The target is a DUF2249 domain-containing protein from Pseudomonadota, possibly a single domain of it: MTLSAVQHDPVPPVTVDLRPLPRPQRHMLVFRQFEALMPGESFELINDHNPLGLLHQFEHYLPGQFTWTYRVEGPSDWHVIVGRPRDGEVAEVDHSHSDSCGCGSSGRGGCG

The starting binder is a nanobody (VHH): QVQLQESGGGLVQPGGSLRLSCAASGFISSSSTLSWVRQAPGEGREWVSSIVLRHGAKYYADSVKGRFTIARDNVKNTLYLLMDSLKSDDTAVYYCARFDNLTLSLSWGQGTQVTVSS

Computed backbone of the complex, before any changes:
Amino acid sequence: MTLSAVQHDPVPPVTVDLRPLPRPQRHMLVFRQFEALMPGESFELINDHNPLGLLHQFEHYLPGQFTWTYRVEGPSDWHVIVGRPRDGEVAEVDHSHSDSCGCGSSGRGGCG
Amino acid sequence: QVQLQESGGGLVQPGGSLRLSCAASGFISSSSTLSWVRQAPGEGREWVSSIVLRHGAKYYADSVKGRFTIARDNVKNTLYLLMDSLKSDDTAVYYCARFDNLTLSLSWGQGTQVTVSS
């Protein structure tokens, strides 16, 4: 038996409960948690609404560099697994709960 | 504040190579992600490549993987994009960007034009 055959077990996902925080602090905490992820790691956020504002920020700031999967889809509690893809992986983003919002890359404001 | 200035764009034949530079004025913390983003005429911005400074991981869009290389020179405070095997579809204005994960601030350069034409 050799140690080279032992996989380095991933750290269990950290759960970050955003519900006690004011909204500006939620976004800052989430991006701090994401920055600490190594490729292939993830964390779970818990929110009191679908955090589409966060999703749009990730798409704006970090396109192709994150994954986004709903684990609990409301109506009152929303759990999202946010991760950093391994090298060579496609960054899967679940848009199944994205409404037809007018937020485009053309500079229109108003999406939260 | 950080200011970013791109250079190295120009006219090149298909199959050619270019190296883009992005000089930063001001401190770039290790909490930053540095990126190249491009915009072709009449299209939206398309992410090209990023480097995450905390751990040095590099990421590439599928459209450029294997042809483009992102690199950073910490001494010169400069980000590079080495572009090989250029195609007409690579014609765009190329921007560098810095996202600071601690302050949630985003800075953009003014862009440099790359034109791939026979």

The site spans helical target residues, including F31, F34, E35, H60 and Y61, the strand residue R84, and loop segments L37–P39, L62–Q65 and P85–G88. Numbering is sequential along each chain and follows no antibody scheme. All structures and binding outcomes here are computed predictions, with no measurement behind them. Each round starts from the best design so far and is compared with it.

Problem 1. What do T33L in the binder's CDR1 and S50N in its CDR2 do together?

Solution. They are predicted to impair binding and are dropped. T33 rests against target L62, while S50 touches and hydrogen-bonds to target Q65. The variant cannot be placed reliably, so its contacts are unknown. Either larger side chain might crowd the interface.

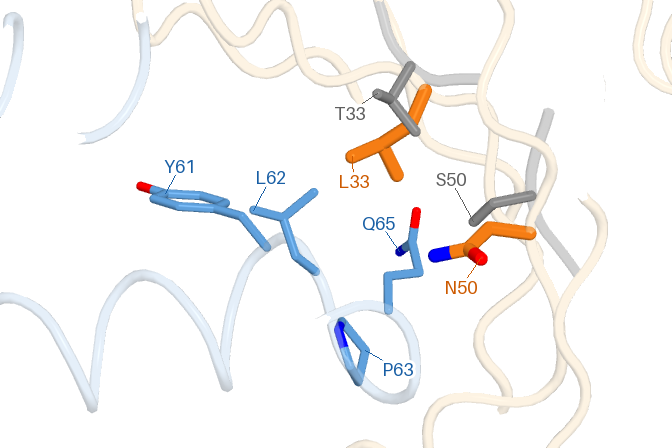
T33L and S50N near target Y61, L62, P63 and Q65, with old side chains gray, new ones orange and target residues blue. Here and below, any dashes link polar atoms that lie close in one sampled model; a bond that most other predictions lack is treated as absent in the text.

Problem 2. How does the binder fare with V52I and H55N, both in CDR2?

Solution. Predicted affinity falls, so the starting design stays. V52 only grazes target Q65 and R84, whereas H55 hydrogen-bonds to the backbone of target L37 and lies against M38. The smaller asparagine may give up that packing, but the new pose is uncertain and V52I could also be responsible.

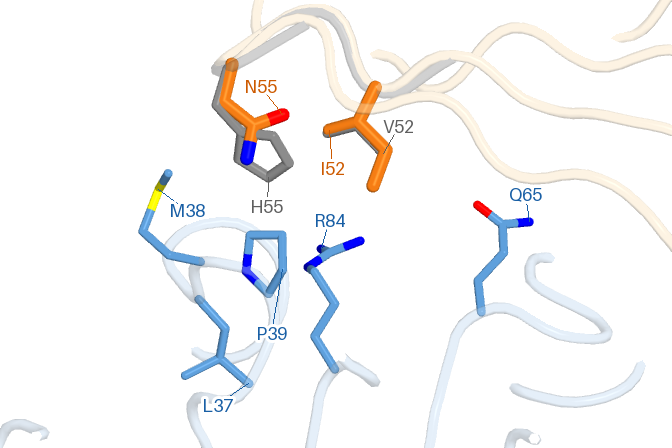
V52I and H55N, laid onto the earlier pose, with target L37, M38, P39, Q65 and R84.

Problem 3. S30D puts a negative charge in CDR1. What follows?

Solution. Predicted affinity is essentially unchanged, and the change is not kept. Serine and aspartate alike merely brush target E35, which suggests that the position is too peripheral for the charge to matter much.

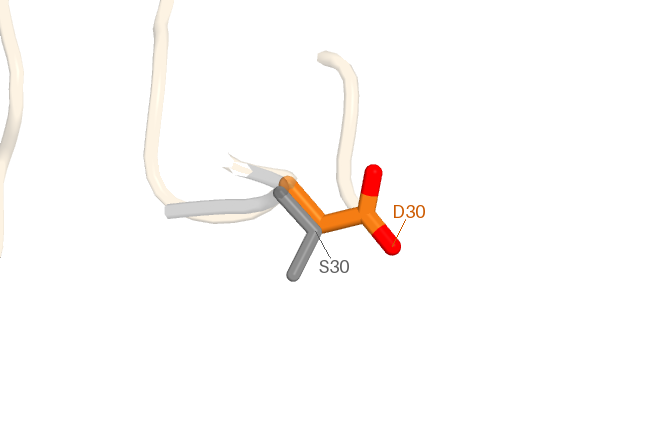
S30D, with no target residue close enough to be drawn.

Problem 4. What is the effect of S35P at the end of CDR1?

Solution. The change is computed to be unfavorable and is discarded. S35 makes only glancing contact with target Q65, and the variant has no dependable pose, so contacts do not explain the result. Proline lacks a backbone NH and restricts the chain, which may disturb the nanobody's own structure.

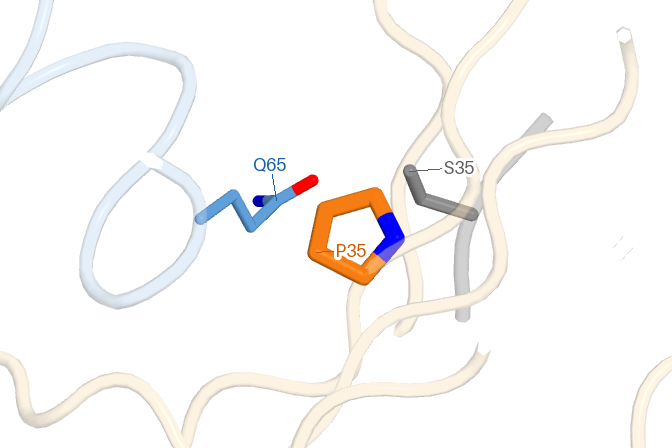
S35P beside target Q65.

Problem 5. S31Y in CDR1 and L106F in CDR3 add two aromatic rings. How does binding respond?

Solution. The pair is predicted to impair binding, and neither is retained. S31 scarcely reaches target E35, while L106 leans on target H60 and Y61. No convincing bound arrangement emerges with the rings. Their bulk may be hard to accommodate, though this round cannot say at which position.

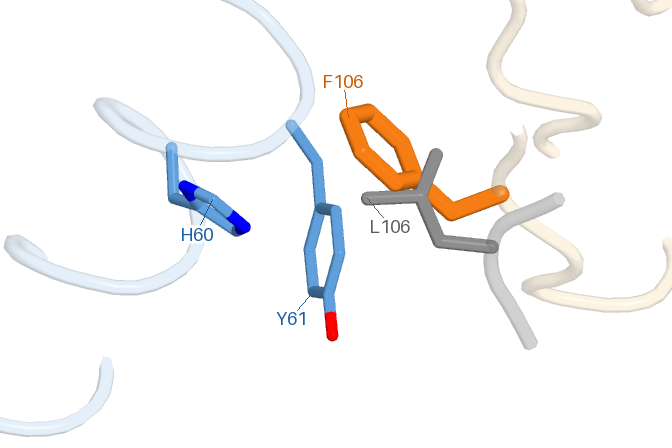
L106F with target H60 and Y61.

Problem 6. What happens with F99D in CDR3?

Solution. Predicted affinity falls, and F99 stays. Its ring sits among target F31, Y61 and L62, a largely hydrophobic patch. The aspartate variant's placement is unresolved, but losing the ring and bringing a charge to a nonpolar surface would both plausibly be costly.

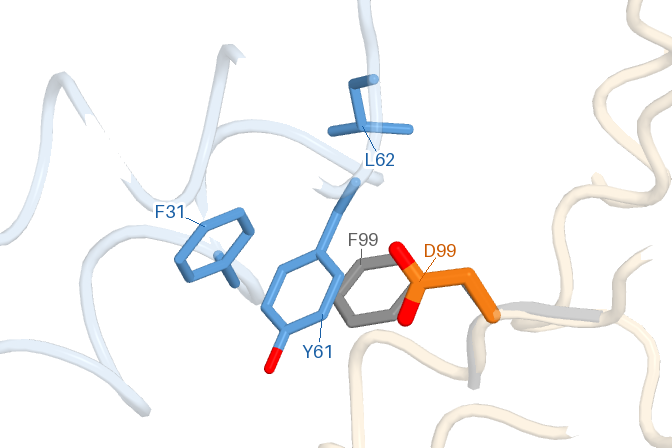
F99D, laid onto the earlier pose, with target F31, Y61 and L62.

Problem 7. L106R places a positive charge in CDR3. What is the result?

Solution. Predicted affinity rises sharply, and L106R is carried forward. Like leucine, arginine lies against target H60 and Y61, but it adds hydrogen bonds to both the side chain and the backbone of H60. Its long stem seems to preserve the packing while its polar tip does what neither leucine nor phenylalanine can. Elsewhere, binder S31 settles against target E35, and binder framework residue W47 loses contact with target Q65.

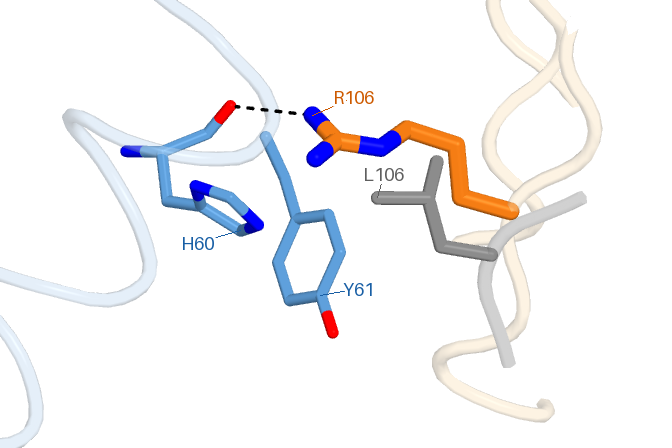
L106R with target H60 and Y61.

Problem 8. What does N101L do in CDR3?

Solution. It is predicted to improve binding and joins L106R. Asparagine touches only target E35, whereas leucine also reaches F34 and L62, nonpolar neighbors that probably suit it better than an amide. Other new contacts may contribute: binder T33 hydrogen-bonds to target Q65, binder A57 meets target D87, and binder K58 forms a backbone-to-backbone hydrogen bond with target G88.

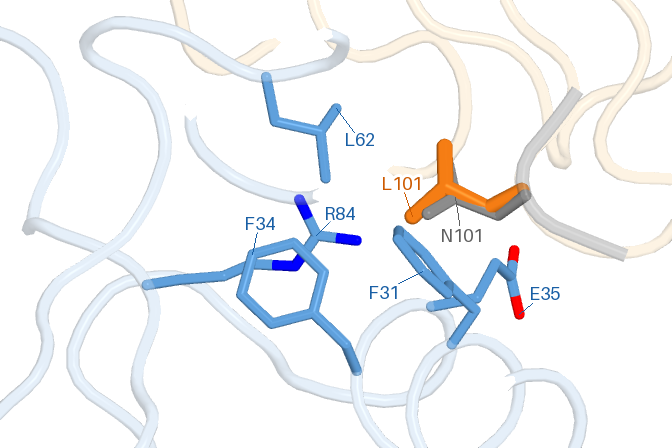
N101L among target F31, F34, E35, L62 and R84.

Problem 9. How does Y59K in CDR2 compare with the best design so far?

Solution. It is computed to be strongly unfavorable and is rejected. Y59, initially against target R84, by now lies on target Q65 and P85 and hydrogen-bonds to the P85 backbone. Lysine instead makes a salt bridge with target D87 and a hydrogen bond to the R86 backbone, while binder A57 and K58 lose their hold on target D87 and G88. The new charge pair apparently cannot repay the loss of the ring and those neighboring contacts.

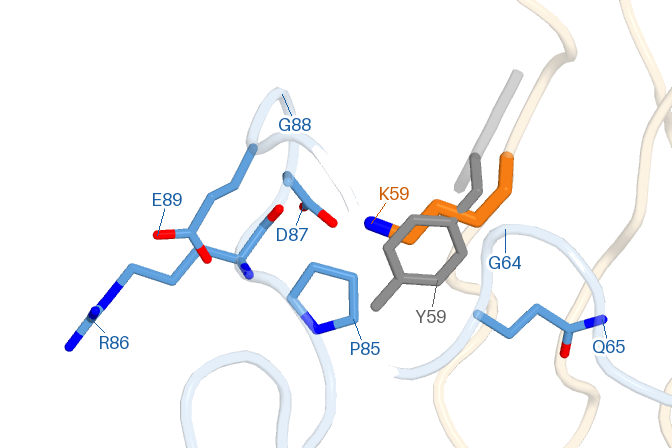
Y59K with target Q65, P85, R86, D87 and G88.

Problem 10. What comes of pairing Y59L in CDR2 with F99W in CDR3?

Solution. Predicted affinity falls steeply, so both original residues remain. No trustworthy pose is available. Leucine cannot make tyrosine's hydrogen bond to the backbone of target P85, and tryptophan may be too large for the space by target F31, Y61 and L62. The two effects cannot be separated.

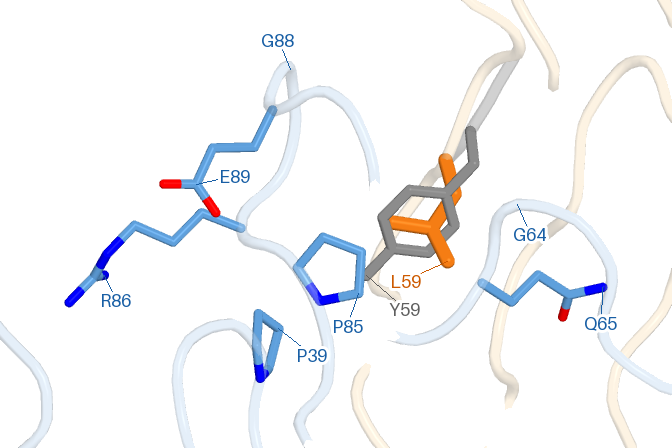
Y59L with target G64, Q65, P85 and R86.

Problem 11. What do H55I in CDR2 and S105T in CDR3 do together?

Solution. They are computed to be favorable, and both are kept. Isoleucine gives up histidine's hydrogen bond to the backbone of target L37, keeps its current contacts with M38 and P39, and adds R84. Next door, binder R54 gains packing against target A36 and hydrogen bonds to the E35 and A36 backbones. Binder T33 loses its bond to target Q65, and binder A57 and K58 lose contacts with target D87. Neither serine nor threonine at binder position 105 touches the target steadily, so H55I is the likelier contributor, although it is not tested alone.

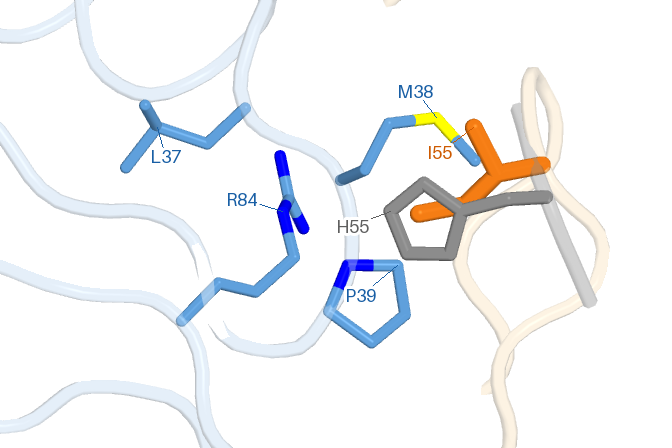
H55I with target L37, M38, P39 and R84.

Problem 12. L102R adds another arginine to CDR3. What follows?

Solution. This change is predicted to impair binding and is left out. Leucine rests on target R32 and E35, while arginine only skims E35 and forms no salt bridge. Repulsion from target R32 may keep it away. Binder T33 regains its hydrogen bond to target Q65, evidently without making up the difference.

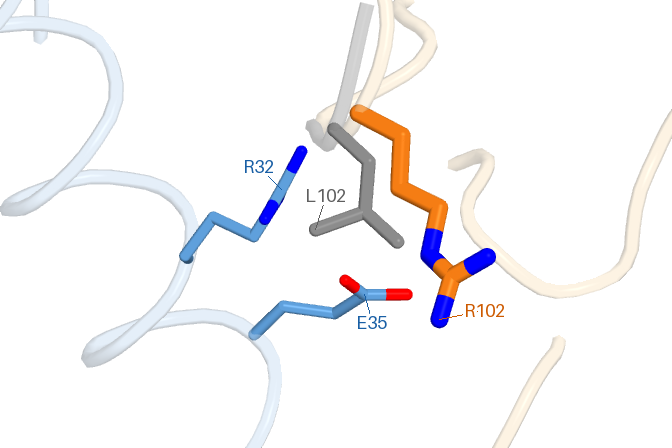
L102R with target R32 and E35.

Problem 13. How does the binder fare with S50R in CDR2 and F99Y in CDR3?

Solution. There is a large fall in predicted affinity, and the pair is dropped. The variant's contacts cannot be assigned with confidence. Arginine may not fit where serine bonds to target Q65, and tyrosine's hydroxyl may lack a partner among target F31, Y61 and L62. Either or both could account for the loss.

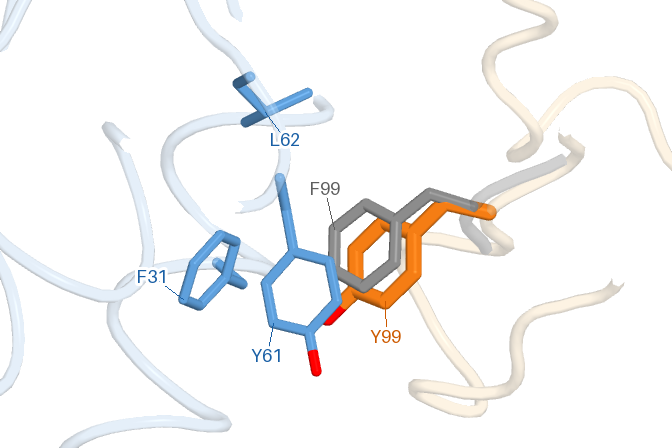
F99Y, laid onto the earlier pose, with target F31, Y61 and L62.

Problem 14. What is the effect of S50L alone in CDR2?

Solution. It is predicted to impair binding severely, so S50 stays. Leucine's side chain cannot replace serine's hydrogen bond to target Q65, and the variant finds no reliable pose. Asparagine and arginine can form hydrogen bonds yet also appear here in losing pairs, which suggests that small size matters as well as polarity.

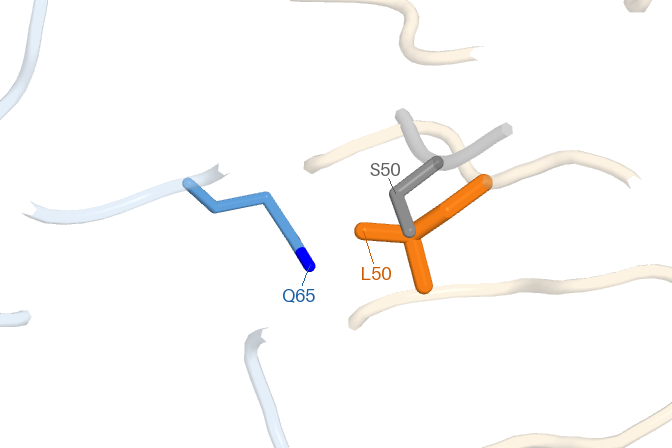
S50L beside target Q65.

Problem 15. What happens with R54W in CDR2?

Solution. The change is computed to be highly unfavorable and is not adopted. R54 forms a salt bridge with target E35, lies along E35 and A36, and hydrogen-bonds to the backbones of E35, A36 and L37. Tryptophan's placement is uncertain, but with no charge and a single side-chain donor it could hardly rebuild that network. Those bonds seem to outweigh any repulsion between R54 and nearby target R84.

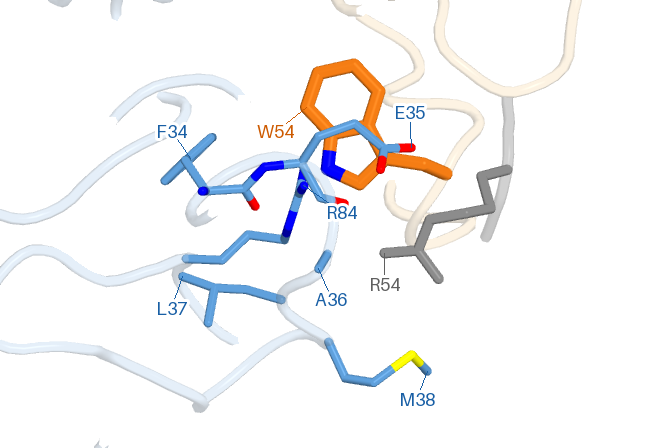
R54W, laid onto the earlier pose, with target E35, A36, L37 and R84.

Problem 16. I55H restores histidine in CDR2, and L101F adds a ring to CDR3. What is the result?

Solution. Predicted affinity falls greatly, and the best design so far stands. Histidine touches target M38, P39 and R84 just as isoleucine does. Phenylalanine keeps leucine's contacts with target F34, E35 and L62 and adds F31. Binder R54 loses its bond to the backbone of target L37 and its closeness to R84, and binder L102 parts from target R32. The ring may displace its neighbors, but these modest shifts do not fully explain so large a loss, and neither change is isolated.

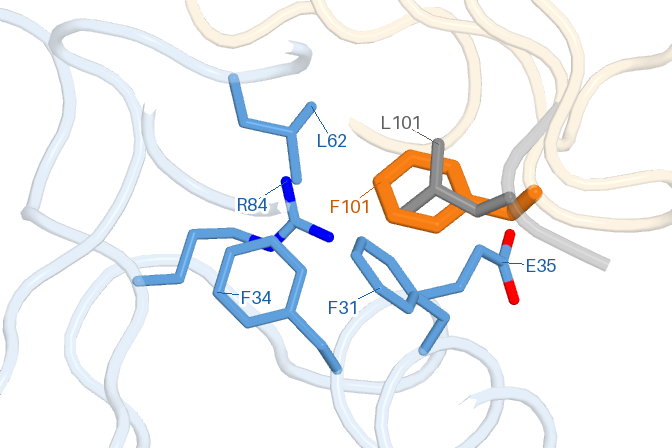
L101F among target F31, F34, E35, L62 and R84.

The best design overall carries H55I, N101L, S105T and L106R, has a confidently modelled interface, and is predicted to bind far better than the start: QVQLQESGGGLVQPGGSLRLSCAASGFISSSSTLSWVRQAPGEGREWVSSIVLRIGAKYYADSVKGRFTIARDNVKNTLYLLMDSLKSDDTAVYYCARFDLLTLTRSWGQGTQVTVSS

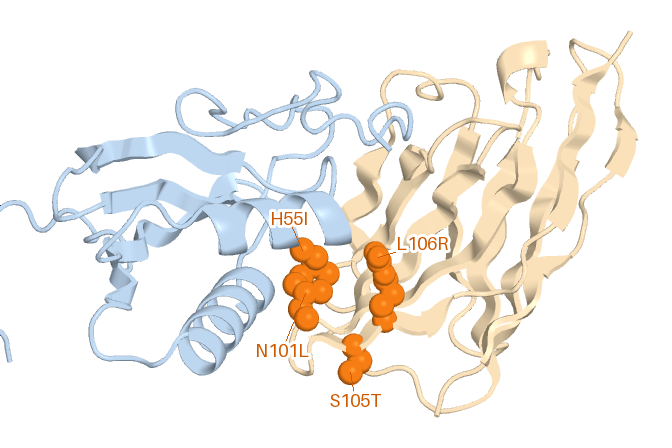
The final complex, with the target pale blue, the binder pale orange and the side chains that differ from the start as orange spheres.

Against this target, the predictions favor a hydrophobic CDR3 surface on the helices. Binder F99 covers target F31, Y61 and L62, and binder L101 covers target F34, E35 and L62. Binder L102 lies on target R32 and E35, and binder L104 on target M28 and F31. Outside CDR3, binder W47 meets target P63 and G64, though it and L104 are never varied. A nonpolar side chain at binder position 55 appears to suit target M38, P39 and R84, on the evidence of paired changes only.

Around this packing, the predictions favor specific hydrogen bonds, many to the target's backbone. On the binder, that means arginine at 106 for target H60, arginine at 54 for target E35–L37, tyrosine at 59 for target P85, and a small serine at 50 for target Q65. They disfavor bulk at binder position 50, proline at 35, tryptophan at 54, and trading the packing at 59, 99 or 102 for a charge. Larger rings at 99, 101 and 106 also warrant caution, although each is tried only alongside another change.